Target: Aminoacyl-tRNA synthetase class I anticodon-binding domain-containing protein from Candidatus Roizmanbacteria, possibly a single domain of it.

Target sequence: MCEFFFNQPHSTEAVDLLSDKKELLGNIYKKLEGIKEWKANIIGEEMMELVKEKKMKTGEFFMILRIIITGRKISPPLNESMEILGKEECLKRLTKG

Starting minibinder sequence: MPRKNLSAREIAREIDRIVSAFVREFERARRRGASEEEKERVYEKYMDRIDDIVDENDARGAFNIIDLAYYILFRVKFNQ

Predicted complex (target, then binder):
């Protein structure tokens, strides 16, 4: 997964990967949507909680989140970038990515 | 040093050790002309070490440190 920079996979593997990616993005969306105070420290804490709750590979999580949110144009830290972008914009990117 | 129940400060210290070791080992492999498979193995080893720290500890307060660590690993690997 970490070597995963989205070469097109075979049909069976593509279905599994797309399903896993969609579920991950949905989980992130729900977690962010529930944040009442849109501050970088809270965003970061919620994201780490989600990773732990779902027993995700953390490196894969960060890679996917960075691609979706920053498009490789915004330098870390991700949580500060998300605060600056705003909640509505982050949620929009999660549904269009 | 135990890798469980680390404070945020201890997590930061462990992450710094992992990133430093990765950079040394990856750059040494690159300079020797190591295969892409060997460089990938080095990268995956250190990604897993960071994942282990997160999995074994309460890392909620360490997002920035962990984010920066993965960014460095990504940049070193993909900027070869």

All structures and effects described here were predicted by computation, and none was checked in the laboratory.

## Variant 1: position 67

The first variant had phenylalanine in place of Asp67, in the binder's third helix. The aspartate had formed a salt bridge with target Arg66, hydrogen-bonded to the Leu78 backbone and rested against Phe62 and Leu78. Predicted binding was reduced, and the starting design remained the parent. The variant could not be placed reliably on the target, probably because a phenyl ring supplies neither the charge nor the hydrogen bonds of a carboxylate.

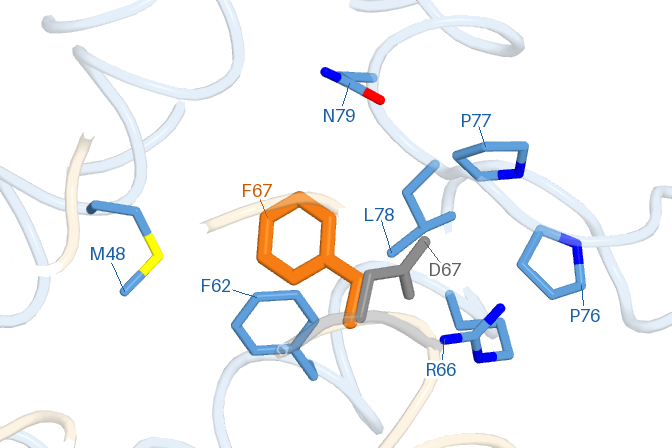
Phenylalanine (orange) in place of Asp67 (gray), overlaid on the parent's pose, with target residues including Phe62, Arg66 and Leu78 in blue. The close-ups each come from a single predicted structure, whose polar contacts are dashed; the discussion ignores those that don't recur across predictions.

## Variant 2: positions 62 and 71

Leucine in place of Ala62 was combined with serine in place of Tyr71. The alanine, in a loop, had no lasting target contact, while the tyrosine, in helix 3, lay against target Arg66 and Pro76. Computed binding went up, and this became the parent.

Leu62 also stayed clear of the target, and Ser71 only grazed Arg66. Elsewhere, binder Asp51 gained contacts with target Lys57 and Thr58, and binder Ile66 with target Met48, while some others were lost. Removing the bulky ring may have let the helices settle differently, but neither mutation was tried alone.

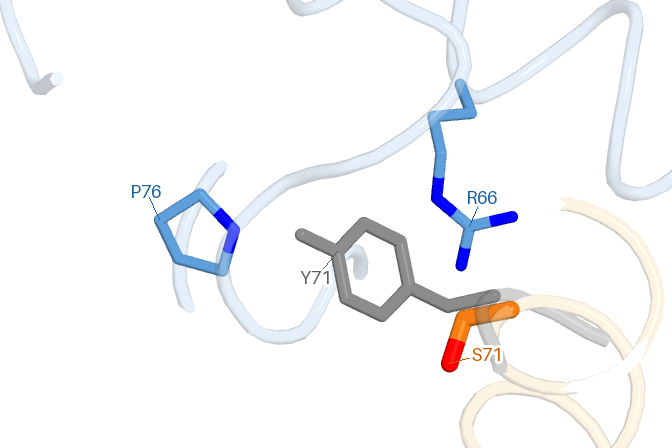
Serine in place of Tyr71, beside target Arg66 and Pro76.

## Variant 3: position 74

Helix 3 received lysine in place of Phe74, whose ring had leaned on target Met63. This was predicted to weaken binding greatly, and the parent was kept. No dependable bound arrangement emerged, which suggests that a charged side chain was a poor partner for the nonpolar methionine.

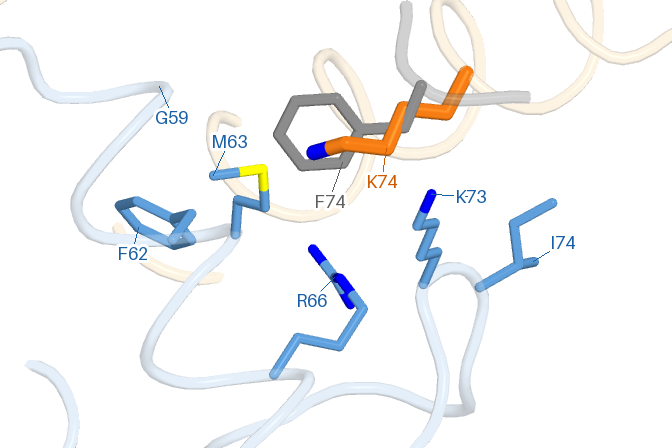
Lysine in place of Phe74, near target Met63, Arg66 and Lys73.

## Variant 4: position 64

This variant carried arginine in place of Asn64, a helix 3 residue hydrogen-bonded to target Asn79. Predicted affinity decreased, so the mutation was dropped. The arginine exchanged that bond for a salt bridge with target Glu80. Surface salt bridges compete with water, and this one may not have repaid the loss.

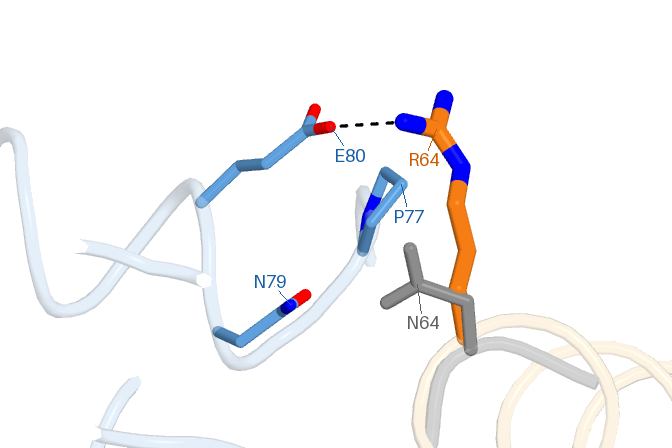
Arginine in place of Asn64, with target Pro77, Asn79 and Glu80.

## Variant 5: position 54

Near the end of helix 2, proline was put in place of Val54, which had touched target Thr58. Computed binding went down sharply, and valine was retained. The modelled complex had no well-defined arrangement. Proline lacks the backbone NH used in helical hydrogen bonding, so it may have distorted this target-facing turn.

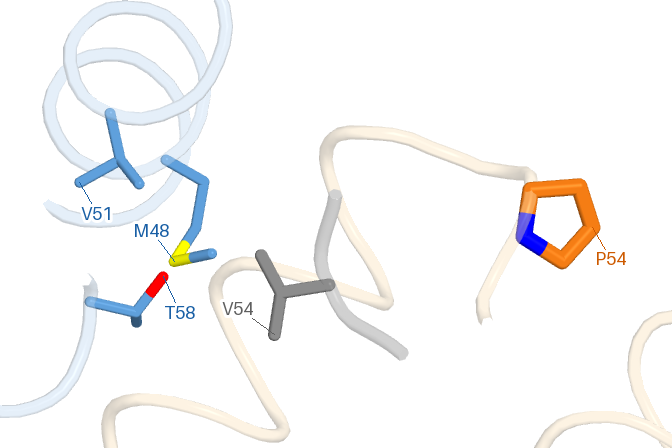
Proline in place of Val54, overlaid on the parent's pose near target Met48, Val51 and Thr58.

## Variant 6: positions 63, 67 and 78

The mutations were valine in place of Phe63 and tryptophan in place of both Asp67 and Phe78. In helix 3, Phe63 had nestled among target Gly44, Met47, Met48, Phe62, Leu78 and Asn79. Asp67 had paired with target Arg66, and Phe78 had lain against target Met63 and Lys73.

Predicted binding was greatly reduced, and the parent stood. The binder's position became uncertain. An underfilled hydrophobic pocket, a missing salt bridge and crowding by the larger rings could each have contributed.

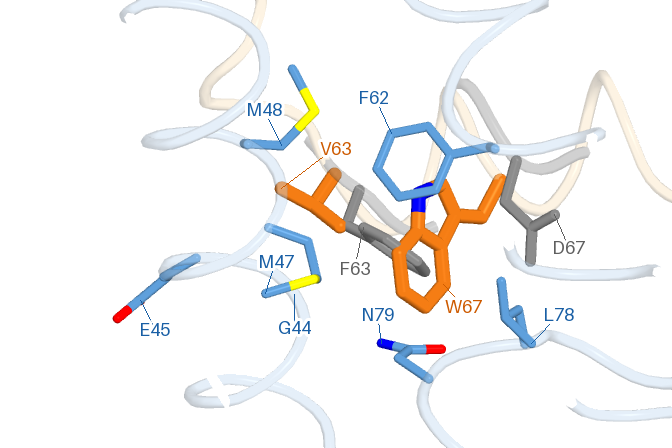
Valine in place of Phe63 and tryptophan in place of Asp67, near target Met48, Phe62 and Leu78.

## Variant 7: position 59

The loop between helices 2 and 3 took serine in place of Ala59, which had only brushed target Met48. The mutation was predicted to strengthen binding and was carried forward.

Ser59 hydrogen-bonded to target Lys52. Binder Asp48 also gained a salt bridge with target Lys57, and binder Asp55 a hydrogen bond with target Thr58, as binder Asp51 let go of both target residues. A small polar side chain plausibly suited the nearby lysine, though the rearrangement may have mattered too.

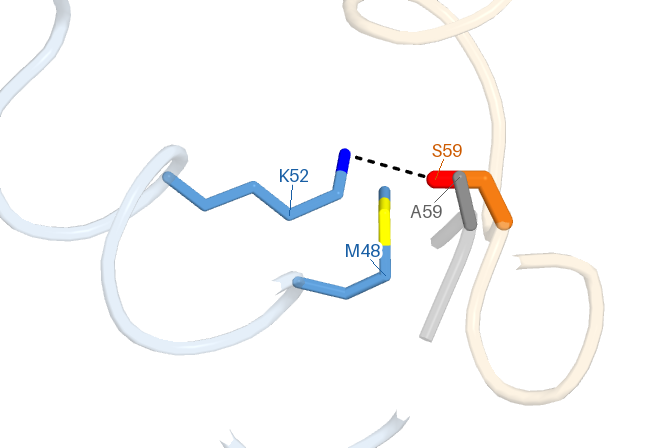
Serine in place of Ala59, with target Met48 and Lys52.

## Variant 8: positions 48, 63 and 70

This variant combined histidine in place of Asp48, glutamine in place of Phe63 and phenylalanine in place of Tyr70. Asp48 had paired with target Lys57, and Phe63 had filled the hydrophobic pocket. Tyr70, in helix 3, had covered target Thr58, Gly59 and Phe62 and hydrogen-bonded to the Gly59 backbone.

Predicted affinity decreased steeply, and all three were discarded. No trustworthy complex was obtained. The lost charge, the polar amide in the pocket and the missing hydroxyl were all possible causes.

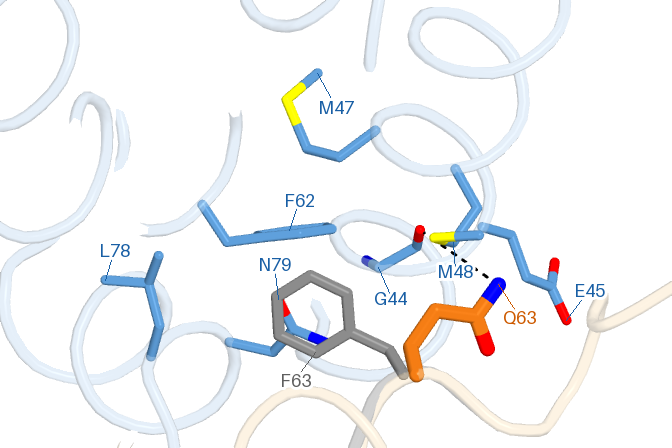
Glutamine in place of Phe63, among target Met47, Met48, Phe62 and Leu78.

## Variant 9: positions 63 and 67

Alanine in place of Phe63 came with asparagine in place of Asp67, altering both the pocket-filling ring and the partner of target Arg66. Computed binding went down, and neither was adopted.

Ala63 touched only target Gly44 and Glu45, while Asn67 lay against target Asn79 with no salt bridge. The backbone of binder Gly61 and Leu62 gained hydrogen bonds to target Glu45. The binder seemed to have shifted toward polar contacts that did not make up for those lost.

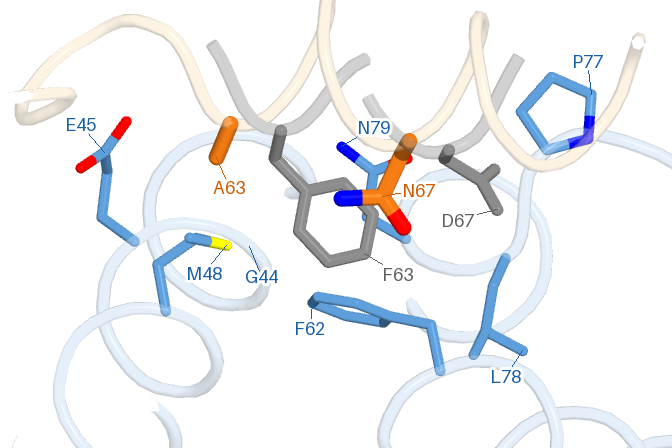
Alanine in place of Phe63 and asparagine in place of Asp67, near target Gly44, Glu45 and Asn79.

## Variant 10: positions 55 and 67

Here threonine in place of Asp55 accompanied asparagine in place of Asp67. Asp55, in helix 2, had hydrogen-bonded to target Thr58, and Asp67 had engaged target Arg66 and Leu78. The pair was predicted to diminish binding severely, leaving the parent as it was. The variant had no reliable placement. Neutralizing position 67 was a plausible cause, but threonine, which tends to disfavor helices, may have shared the blame.

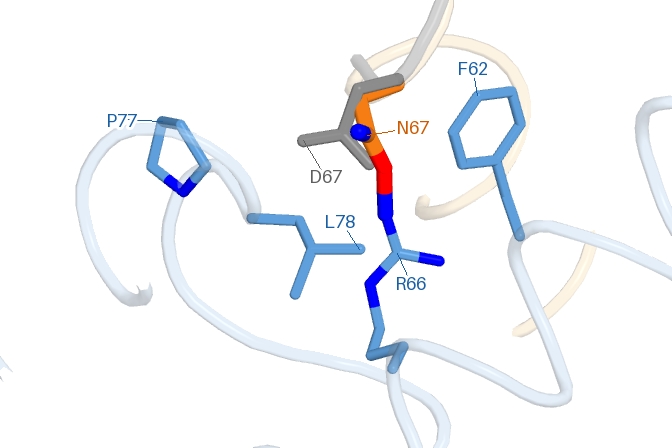
Asparagine in place of Asp67, beside target Phe62, Arg66 and Leu78.

## Variant 11: position 48

Arginine in place of Asp48 reversed the charge of the helix 2 residue paired with target Lys57. Predicted binding was reduced, and aspartate stayed. Arg48 found no stable partner, and binder Asp55 lost its bond to target Thr58. Replacing an attraction to the lysine with a like charge was the likely cost.

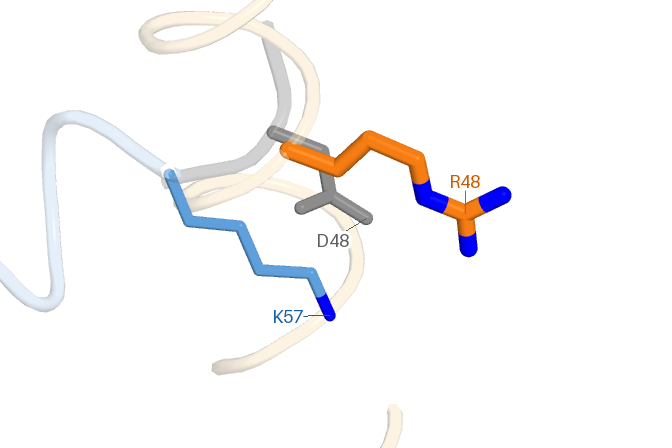
Arginine in place of Asp48, with target Lys57.

## Variant 12: positions 47 and 63

The binder received phenylalanine in place of Met47 and tyrosine in place of Phe63. The methionine, in helix 2, had rested on target Gly59, and Phe63 had occupied the pocket. A large decrease in predicted affinity followed, and the parent was retained. The bound structure was too uncertain to interpret. A hydroxyl may have fitted the nonpolar pocket badly, or a rigid ring may have crowded target Gly59.

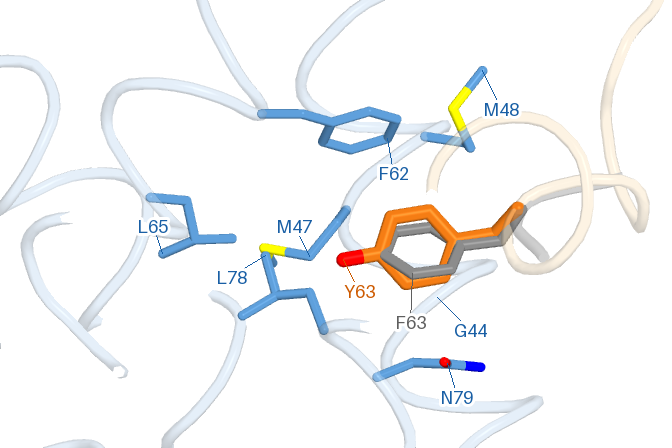
Tyrosine in place of Phe63, among target Met47, Phe62, Leu65 and Leu78.

## Variant 13: position 72

This variant had threonine in place of Ile72, a helix 3 residue without persistent target contacts. Predicted binding was essentially unchanged, and the mutation was not kept. Threonine did not engage the target either, which probably explains the indifference.

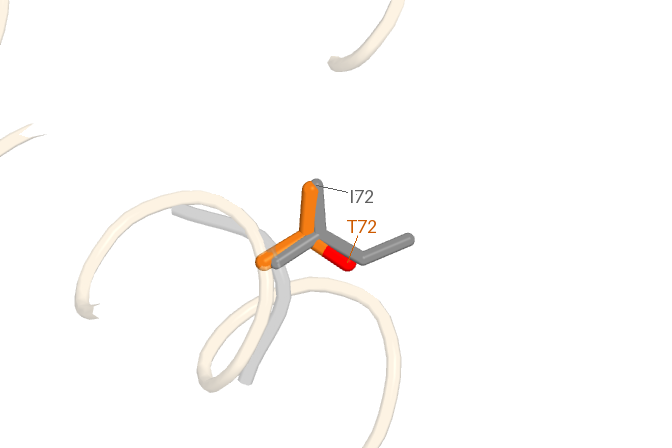
Threonine in place of Ile72, with no target residue close enough to show.

## Variant 14: positions 8, 55 and 79

Proline in place of Ala8, glutamate in place of Asp55 and glycine in place of Asn79 were introduced together. Ala8, in helix 1, had no regular target contact. Asp55 had hydrogen-bonded to target Thr58, and the binder's Asn79, in its terminal loop, had touched target Ile74. Predicted binding was improved, and all three entered the parent.

Glu55 lay against target Thr58 and hydrogen-bonded to both its side chain and its backbone. Pro8 stayed off the target, and Gly79 scarcely reached Ile74. Glutamate's extra length may have helped, but its contribution was not isolated.

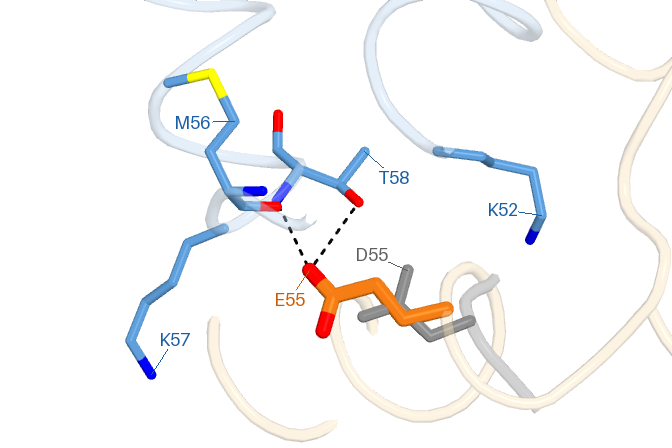
Glutamate in place of Asp55, near target Lys52, Lys57 and Thr58.

## Variant 15: position 74

Tyrosine in place of Phe74 added a hydroxyl to a ring that had sat against target Met63 and Arg66. Computed binding went down markedly, and phenylalanine was kept. Tyr74 touched target Met63 and Lys73, while binder Phe78 lost its contact with Met63. Together with the lysine result, this suggested that the site tolerated polar groups poorly, and that the hydroxyl disturbed the neighboring ring's packing.

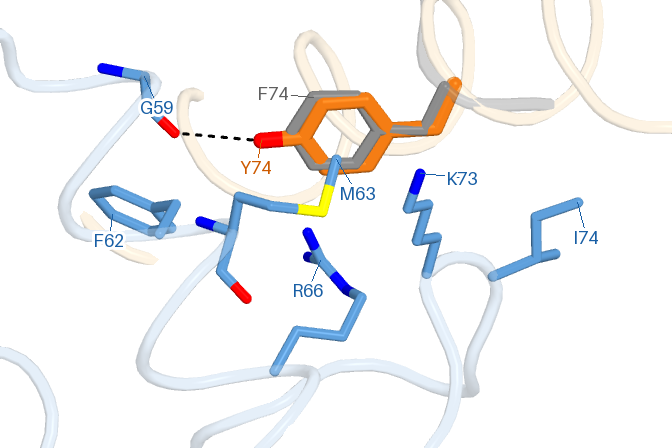
Tyrosine in place of Phe74, with target Met63, Arg66 and Lys73.

## Variant 16: positions 63, 70 and 71

Helix 3 carried leucine in place of Phe63, tryptophan in place of Tyr70 and asparagine in place of Ser71. Phe63 had filled the pocket, Tyr70 had bonded to the target Gly59 backbone, and Ser71 had skimmed target Arg66. The combination was predicted to weaken binding substantially and was set aside. No convincing bound arrangement was found. Positions 63 and 70 may require a particular shape as well as hydrophobicity, although the three effects could not be separated.

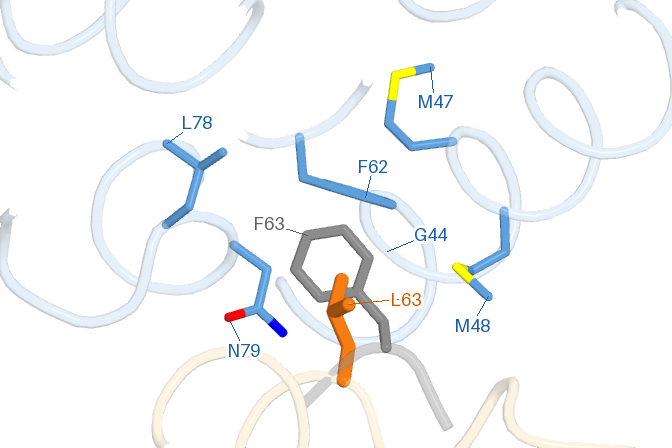
Leucine in place of Phe63, among target Met47, Met48, Phe62 and Leu78.

## Variant 17: position 55

Lysine in place of Glu55 reversed the charge of the residue hydrogen-bonded to target Thr58. Predicted affinity stayed about level, and the parent kept glutamate. Lys55 touched target Val51 and bonded to the Met56 backbone, while binder Asp51 moved from target Gly59 to Thr58. That handover may have compensated, suggesting that a negative charge at position 55 was dispensable.

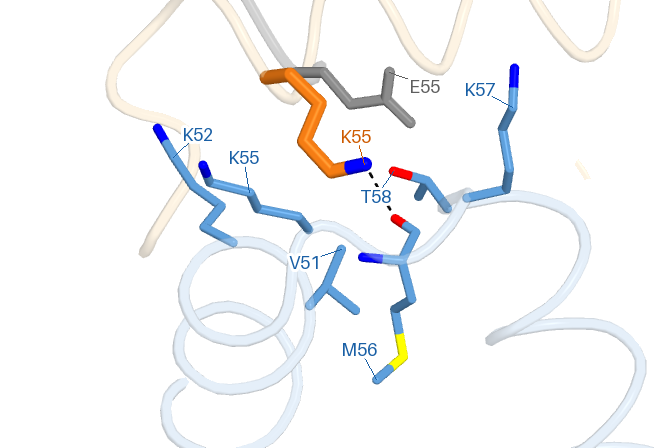
Lysine in place of Glu55, near target Val51, Met56 and Thr58.

## Variant 18: position 16

Helix 1 took arginine in place of Asp16, which had made no sustained contact with the target. The mutation was predicted to boost binding and was kept. Arg16 made no such contact either, so the interface contacts did not explain the gain.

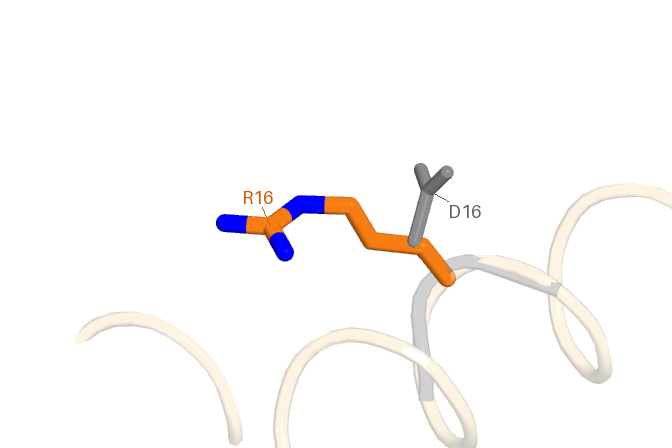
Arginine in place of Asp16, with no target residue near enough to draw.

## Final design and lessons

Variant 18 was the best design overall, with predicted binding greatly improved over the start. Its new residues were Pro8, Arg16, Glu55, Ser59, Leu62, Ser71 and Gly79.

Final sequence: MPRKNLSPREIAREIRRIVSAFVREFERARRRGASEEEKERVYEKYMDRIDDIVEENDSRGLFNIIDLAYSILFRVKFGQ

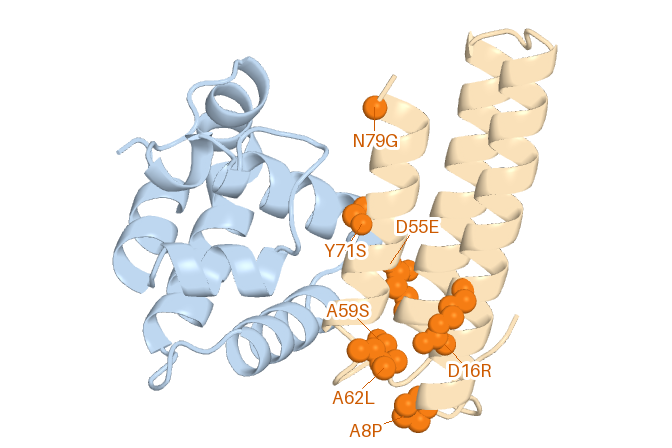
The final complex, with the target in pale blue, the binder in pale orange and side chains that differ from the start as orange spheres.

The predictions favored a binder whose third helix carried most of the interface. Phe63 filled the target's hydrophobic pocket, Asp67 paired with target Arg66, Tyr70 bonded to the target Gly59 backbone, and Phe74 and Phe78 covered target Met63. Single mutations supported an acid at binder position 67, a nonpolar ring at 74 and asparagine over arginine at 64. Positions 63, 70 and 78 were changed only in combinations, so their requirements were less certain.

Along the binder's second helix and the following loop, the predictions favored aspartate at 48, valine at 54 and serine at 59, although the bonds seen earlier from Asp48 and Ser59 were not evident in the final model. Position 55 accepted a long side chain of either charge. They argued against replacing Phe63, removing the charge at 67, adding polarity at 74, placing arginine at 48 or putting proline at 54.